The target is the OsmC-like protein from Lactobacillus.

Target sequence: MTISTFGVSVHTTENKGEYLARARNFQIPFVAGSSDKKNKGITSIEGILVALASCETIVTSDFYKKQKWPFNNFYLAPTFLDNKLQVKFHLNKHYYWAFDDIKQAIVDGSPVYDNIVRAIPIGINQSKENENDRQNIENS

Starting binder: GDDDDDGLFTEEELDFIYRAMGNFLEYVIDNGYGAEEAQELYERLEAIRDSDLSDEEKEEELVPFVAEFVLFVIFNFGSFFRRRDQ

This is the structural model for those sequences.
């Protein structure tokens, strides 16, 4: 049996409500719903959030490539709360000015955004670091 | 009701899950890359939703199905973007 990029399997475990999802040599534990099992794997909602954030990360990385910017670390933090999806962008300070352009690239060019925004409201915002902490360290 | 509180998902979570997965699978089917696997997933999703299974049984089937869907998206998603950019 050949595992392909489209082929996955999900296995039960000895514990009810705990599953092991496999794609090629990668494994991700999933759990059914309850708060006590969240230390054993990710929930279904968390899995969908990771899939969405991965897509937006790809769009953001492609925006960097189009601008010919050097790669640097950034991350996205999606949450599902009160029947809406929030995505916080944590960009390098050097690129805070580009956030609106990156957001527009997602809105204009992400089929995942297009299909999810039809199902649930999506807010896209960025989180900025507190510069006062750096200033205080320098003064002490 | 009270039966919903005993389930694996809230009503809001179920609505989101069904709609998000359905929308994305329809997109993949329309665009060709992975369309056969996406069609299979879509038909299985409809089968769960439309079955005579109890609400608890449907939710129990959804957990491993969502896991399968998530991995399908993660490992194939970049191909969908590159095609549209051309």
């Amino acid at each position: 049996m050949t595992i392909s990029t489209f082929g996955v399997s999900v296995h039960t475990t000895e514990n009810k409500g705990e599953y092991l999802a496999r794609a090629r040599n990668f494994q991700i534990p999933f759990v059914a719903g309850s708060s006590d099992k969240k230390n054993k794997g990710i929930t279904s909602i968390e899995g969908i959030l990771v899939a969405l954030a991965s897509c937006e990360t790809i769009v953001t990385s492609d925006f960097y490539k189009k601008q010919k910017w050097p790669f640097n670390n950034f991350y996205l933090a999606p949450t599902f709360l009160d029947n809406k999806l929030q995505v916080k962008f944590h960009l390098n300070k050097h690129y805070y000015w580009a956030f609106d352009d990156i957001k527009q690239a997602i809105v204009d060019g992400s089929p995942v955004y297009d299909n999810i925004v039809r199902a649930i409201p999506i807010g896209i915002n960025q989180s900025k670091e507190n510069e006062n902490d750096r200033q205080n360290i320098e003064n002490s | 009701g009270d039966d919903d509180d005993d389930g694996l998902f809230t009503e809001e979570e179920l609505d989101f899950i069904y709609r998000a997965m359905g929308n994305f699978l329809e997109y993949v089917i329309d665009n060709g890359y992975g369309a056969e696997e996406a069609q299979e997933l879509y038909e299985r999703l409809e089968a769960i939703r439309d079955s005579d299974l109890s609400d608890e049984e449907k939710e129990e089937e959804l957990v491993p199905f969502v896991a399968e869907f998530v991995l399908f998206v993660i490992f194939n998603f970049g191909s969908f973007f590159r095609r549209r950019d051309q």

The structures and binding effects described here are model predictions, and experiments might show something different.

## Candidate 1: F75H

Phe75, on the binder's third helix, rested against the target's Ala23, Arg24 and Phe26. Histidine here was expected to reduce affinity sharply relative to the starting binder, which served as the baseline. No reliable bound structure emerged, perhaps because a polar ring suits this largely nonpolar patch poorly.

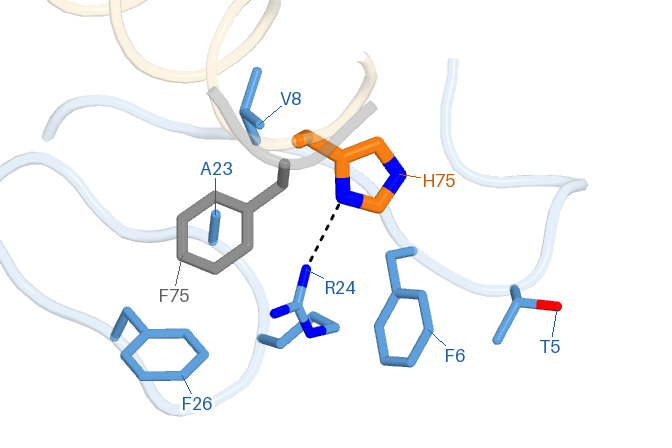
F75H near target Ala23, Arg24 and Phe26, with the old side chain in gray, the new one in orange and target residues in blue. In every panel, a dashed line is a polar contact in that particular model; the text counts only contacts that most of the models share.

## Candidate 2: F75L

The same phenylalanine became leucine, which is nonpolar but has no ring. Predicted affinity hardly moved, and the baseline stayed. Leu75 touched only target Ala23, and binder Ile74 and Asn76 lost their contacts, so hydrophobic character seemed to matter more than the ring's full reach.

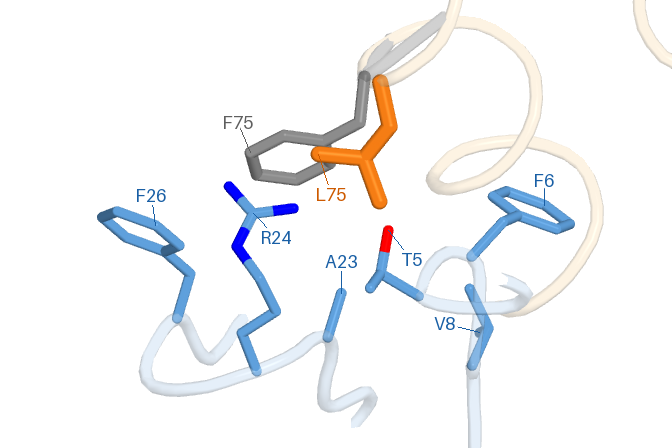
F75L beside target Ala23, Arg24 and Phe26.

## Candidate 3: A20R and F77Y

Binder Ala20, on the first helix, grazed target Ile116 and Ala119, while Phe77, on the third, lay against target Cys55 and Val112. Together, A20R and F77Y were expected to reduce affinity greatly. The binder could not be placed with confidence. Burying either a charge or a hydroxyl could have been costly, but the pairing left the cause open.

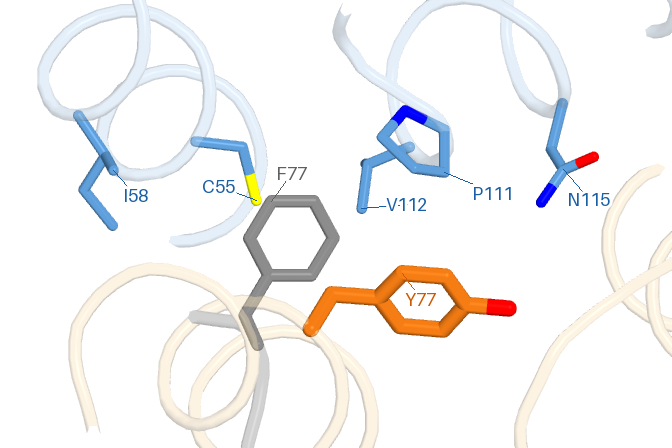
F77Y with target Cys55, Ile58 and Val112.

## Candidate 4: F16Y

This substitution added a hydroxyl to Phe16, a first-helix residue nestled among target Ile45, Ile48, Phe80 and Ile120. A large reduction in affinity was expected, and no dependable complex was found. The oily pocket probably offered the hydroxyl neither room nor a hydrogen-bond partner.

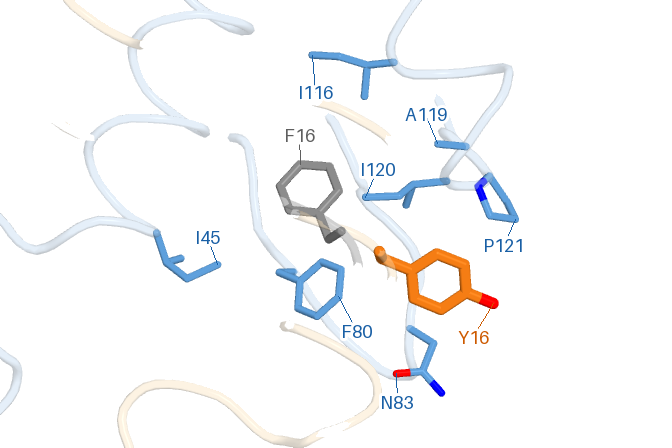
F16Y among target Ile45, Phe80 and Ile120.

## Candidate 5: A67K and F75Y

On the third helix, lysine replaced Ala67, which touched target Val10 and Phe30, and tyrosine replaced Phe75 beside target Ala23, Arg24 and Phe26. The pair was expected to reduce affinity severely. With no trustworthy bound structure, neither substitution could be singled out, though both brought polar groups to nonpolar surfaces.

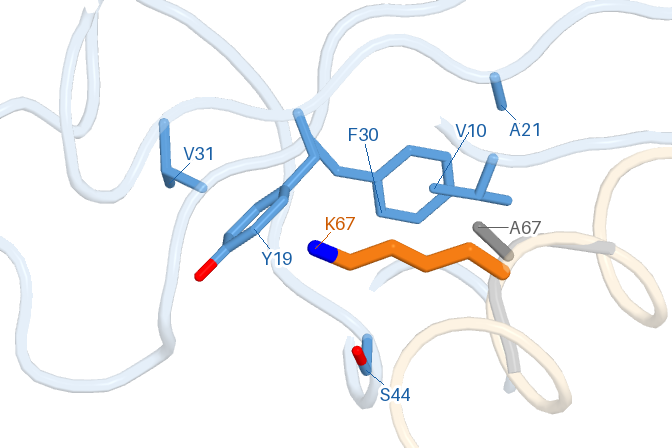
A67K facing target Val10, Tyr19 and Phe30.

## Candidate 6: F77S

A small, polar serine took the place of binder Phe77 against target Cys55 and Val112. Affinity was expected to remain about the same, so the substitution was not kept. Ser77 only brushed target Ser54, Cys55 and Ile58, suggesting that the ring contributed little in this baseline.

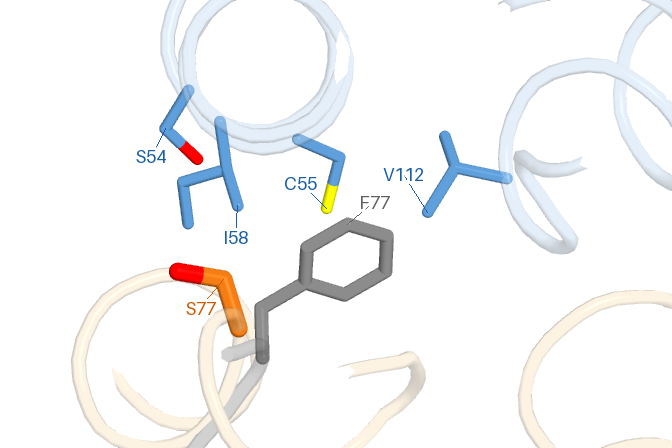
F77S near target Ser54, Cys55, Ile58 and Val112.

## Candidate 7: Y27F

Y27F removed the hydroxyl from first-helix Tyr27, which leaned on target Pro111 and Asn115. No real change in affinity was predicted, and tyrosine stayed. Phe27 kept the proline contact but lost the asparagine, so the hydroxyl appeared dispensable.

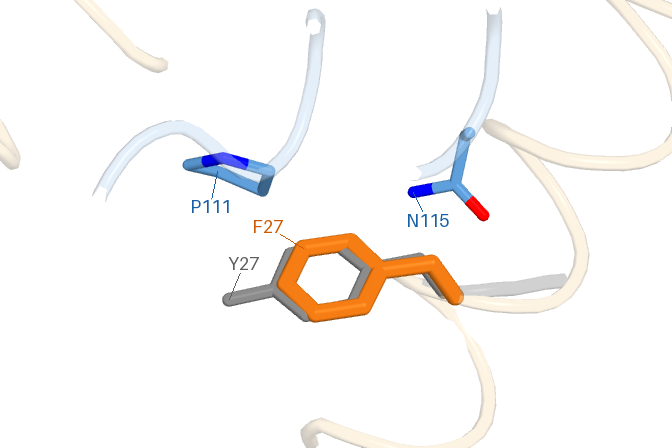
Y27F alongside target Pro111 and Asn115.

## Candidate 8: E68R

This substitution reversed the charge of Glu68, which met target Val8 from the third helix. Expected affinity was essentially level with the baseline, which was retained. Arg68 touched target Val10 instead. Neither residue formed a salt bridge with the target, which may explain the indifference to charge.

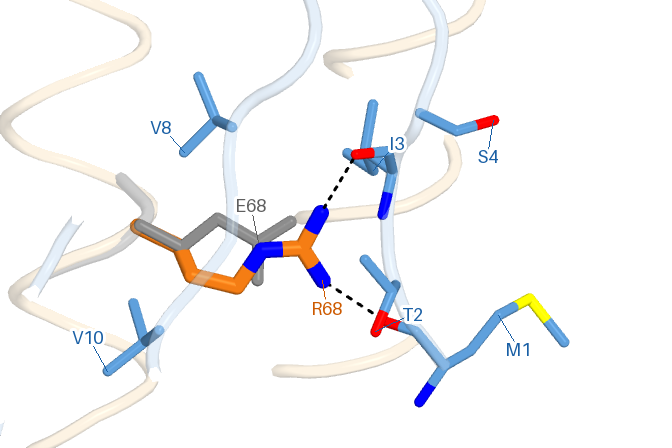
E68R next to target Val8 and Val10.

## Candidate 9: N76H

Third-helix Asn76, in contact with target Phe6, became histidine. This was expected to leave affinity much as it was, and it was not adopted. His76 still met Phe6, while binder Phe75 traded target Phe26 for Phe6. One polar side chain apparently served as well as the other.

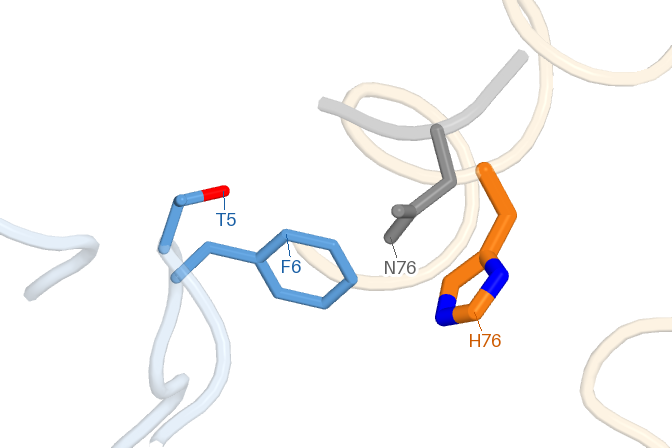
N76H by target Thr5 and Phe6.

## Candidate 10: A67L

Leucine replaced binder Ala67, whose methyl group sat against target Val10 and Phe30. The expected result was a steep reduction in affinity, with no convincing bound arrangement. Since leucine is also nonpolar, size was the likely problem: the helix seemed to lie too close to the target for a bigger side chain.

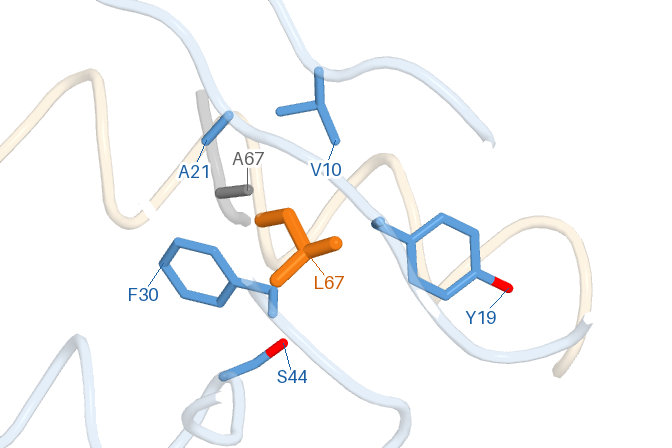
A67L opposite target Val10, Ala21 and Phe30.

## Candidate 11: F16L

Binder Phe16 became leucine in the pocket formed by target Ile45, Ile48, Phe80 and Ile120. F16L was expected to enhance affinity, and this candidate became the baseline.

Leu16 kept its contacts with target Ile48 and Phe80. Nearby, binder Ala20 settled against target Ile116 and binder Met21 reached target Ile48, while binder Ile17 lost its contacts. A smaller hydrophobic residue may have let the first helix seat itself more comfortably.

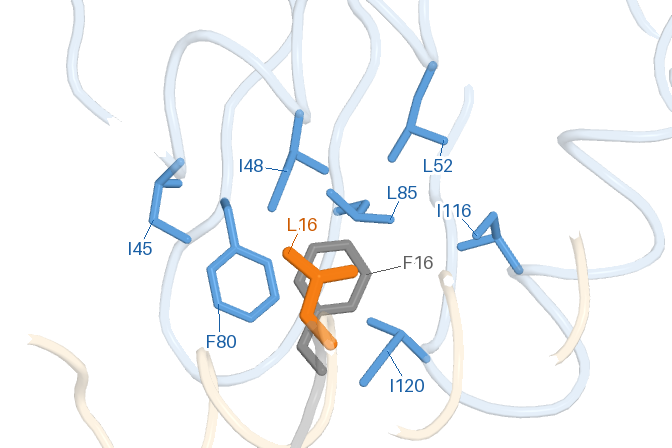
F16L amid target Ile45, Ile48, Phe80 and Ile116.

## Candidate 12: L71M

Methionine was substituted for third-helix Leu71, which lay across target Val8, Ala21, Arg22, Ala23 and Ile28. Enhanced affinity was expected, so L71M joined F16L in the baseline. Met71 touched the same residues, leaving the gain unexplained by contacts alone. Its flexible, unbranched chain may simply have fitted the surface better.

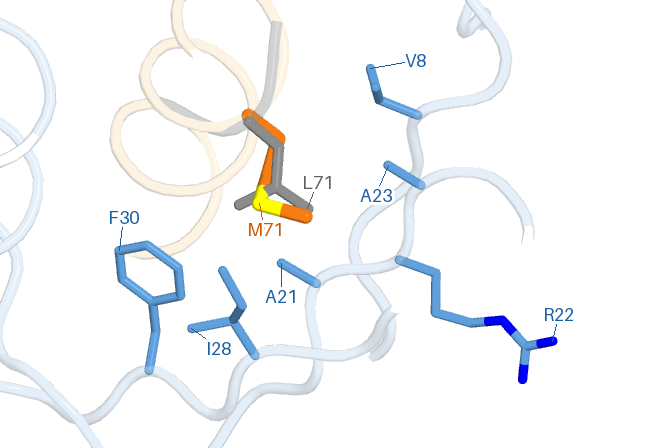
L71M over target Val8, Ala21, Arg22, Ala23 and Ile28.

## Candidate 13: R19V and V66L

First-helix Arg19 hydrogen-bonded to the backbone of target Ala119, and third-helix Val66 touched target Ser44 and Ile48. Changing them to valine and leucine, respectively, was expected to reduce affinity greatly. Both new residues kept those neighbors, but the hydrogen bond disappeared. That loss, crowding by Leu66, or both could have been responsible.

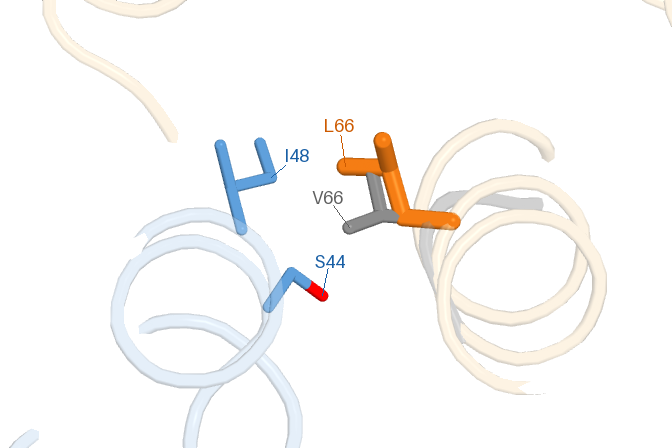
V66L with target Ser44 and Ile48.

## Candidate 14: A20Y

Binder Ala20, now resting on target Ile116, was enlarged to tyrosine. Affinity was expected to fall, and alanine was retained. Tyr20 reached target Ile48 and Val112 as well as Ile116, but binder Phe24 lost touch with target Pro111. Despite its wider contacts, the bulky ring may have propped the helix away from the surface.

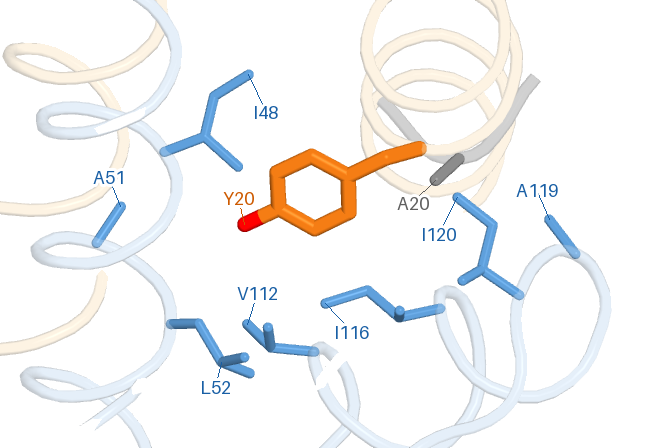
A20Y among target Ile48, Val112 and Ile116.

## Candidate 15: F75Y

This time F75Y came alone, altering the binder ring that lay on target Ala23, Arg24 and Phe26. It was expected to reduce affinity and was set aside. Tyr75 left that patch for target Val8. As with histidine, added polarity seemed unwelcome at a site that had tolerated leucine.

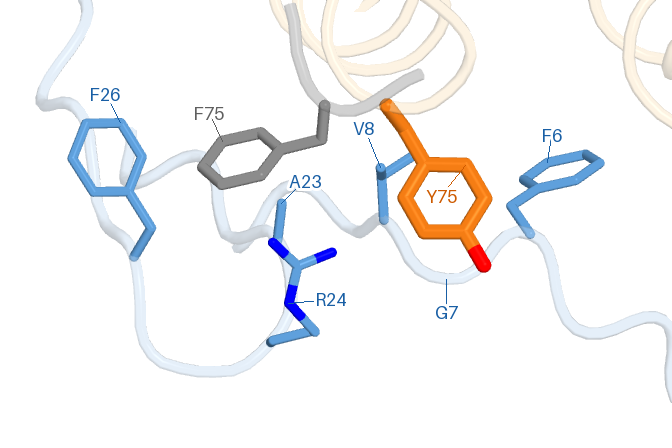
F75Y near target Val8, Ala23, Arg24 and Phe26.

## Candidate 16: F81Y and D85N

Both substitutions fell near the end of the third helix. In the baseline, Phe81 touched target Cys55, Ile58, Val59 and Pro111, while binder Asp85 had no consistent partner. The pair was expected to enhance affinity greatly, and both were kept.

Tyr81 lay against target Val59, Asp62 and Gly109 and hydrogen-bonded to Asp62. Binder Asn85 formed a hydrogen bond with the backbone of target Gly109. Both new side chains can donate hydrogen bonds, which the old ones could not, and removing a negative charge near Asp62 may also have helped. Their separate contributions remained unknown.

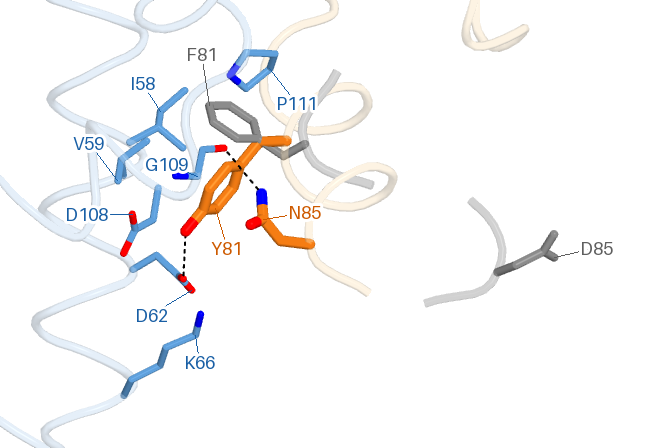
F81Y and D85N with target Val59, Asp62 and Gly109.

## The resulting design

Candidate 16 was the best overall, carrying F16L, L71M, F81Y and D85N. Its interface was modelled with confidence, and its expected affinity was far above that of the starting binder.

Final binder: GDDDDDGLFTEEELDLIYRAMGNFLEYVIDNGYGAEEAQELYERLEAIRDSDLSDEEKEEELVPFVAEFVMFVIFNFGSFYRRRNQ

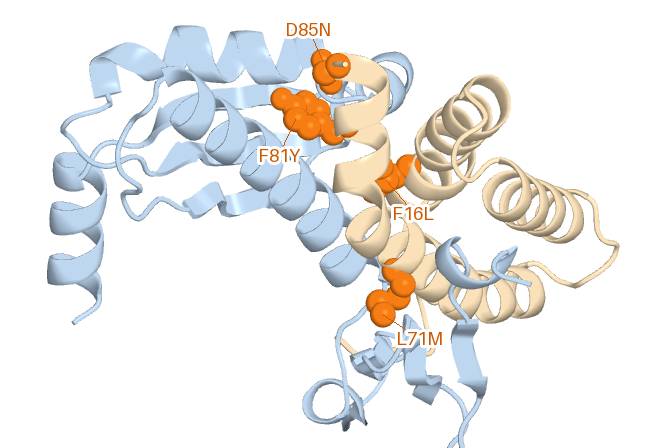
The final complex, with the target in pale blue, the binder in pale orange and the side chains changed from the start as orange spheres.

## What this target wants from a binder

The predictions favored a closely fitted hydrophobic face on the binder's first and third helices. That meant leucine at position 16 against target Ile48 and Phe80, methionine at 71 across the surface around target Ala21, and phenylalanine or leucine at 75 near target Ala23. Alanine was preferred at binder positions 20 and 67, where space appeared tight.

Polar groups were favored where they had partners: binder Tyr81 and Asn85, introduced together, bonded to target Asp62 and Gly109. The final binder also used Arg19 and Asn23 to hydrogen-bond to the target backbone at Ala119 and Asn115, and its Arg84 formed a salt bridge with target Asp114.

Binder positions 27, 68, 76 and 77 each tolerated a substitution without predicted benefit. The predictions argued against extra bulk at 20 or 67, polar rings at 16 or 75, and the combination of R19V with V66L.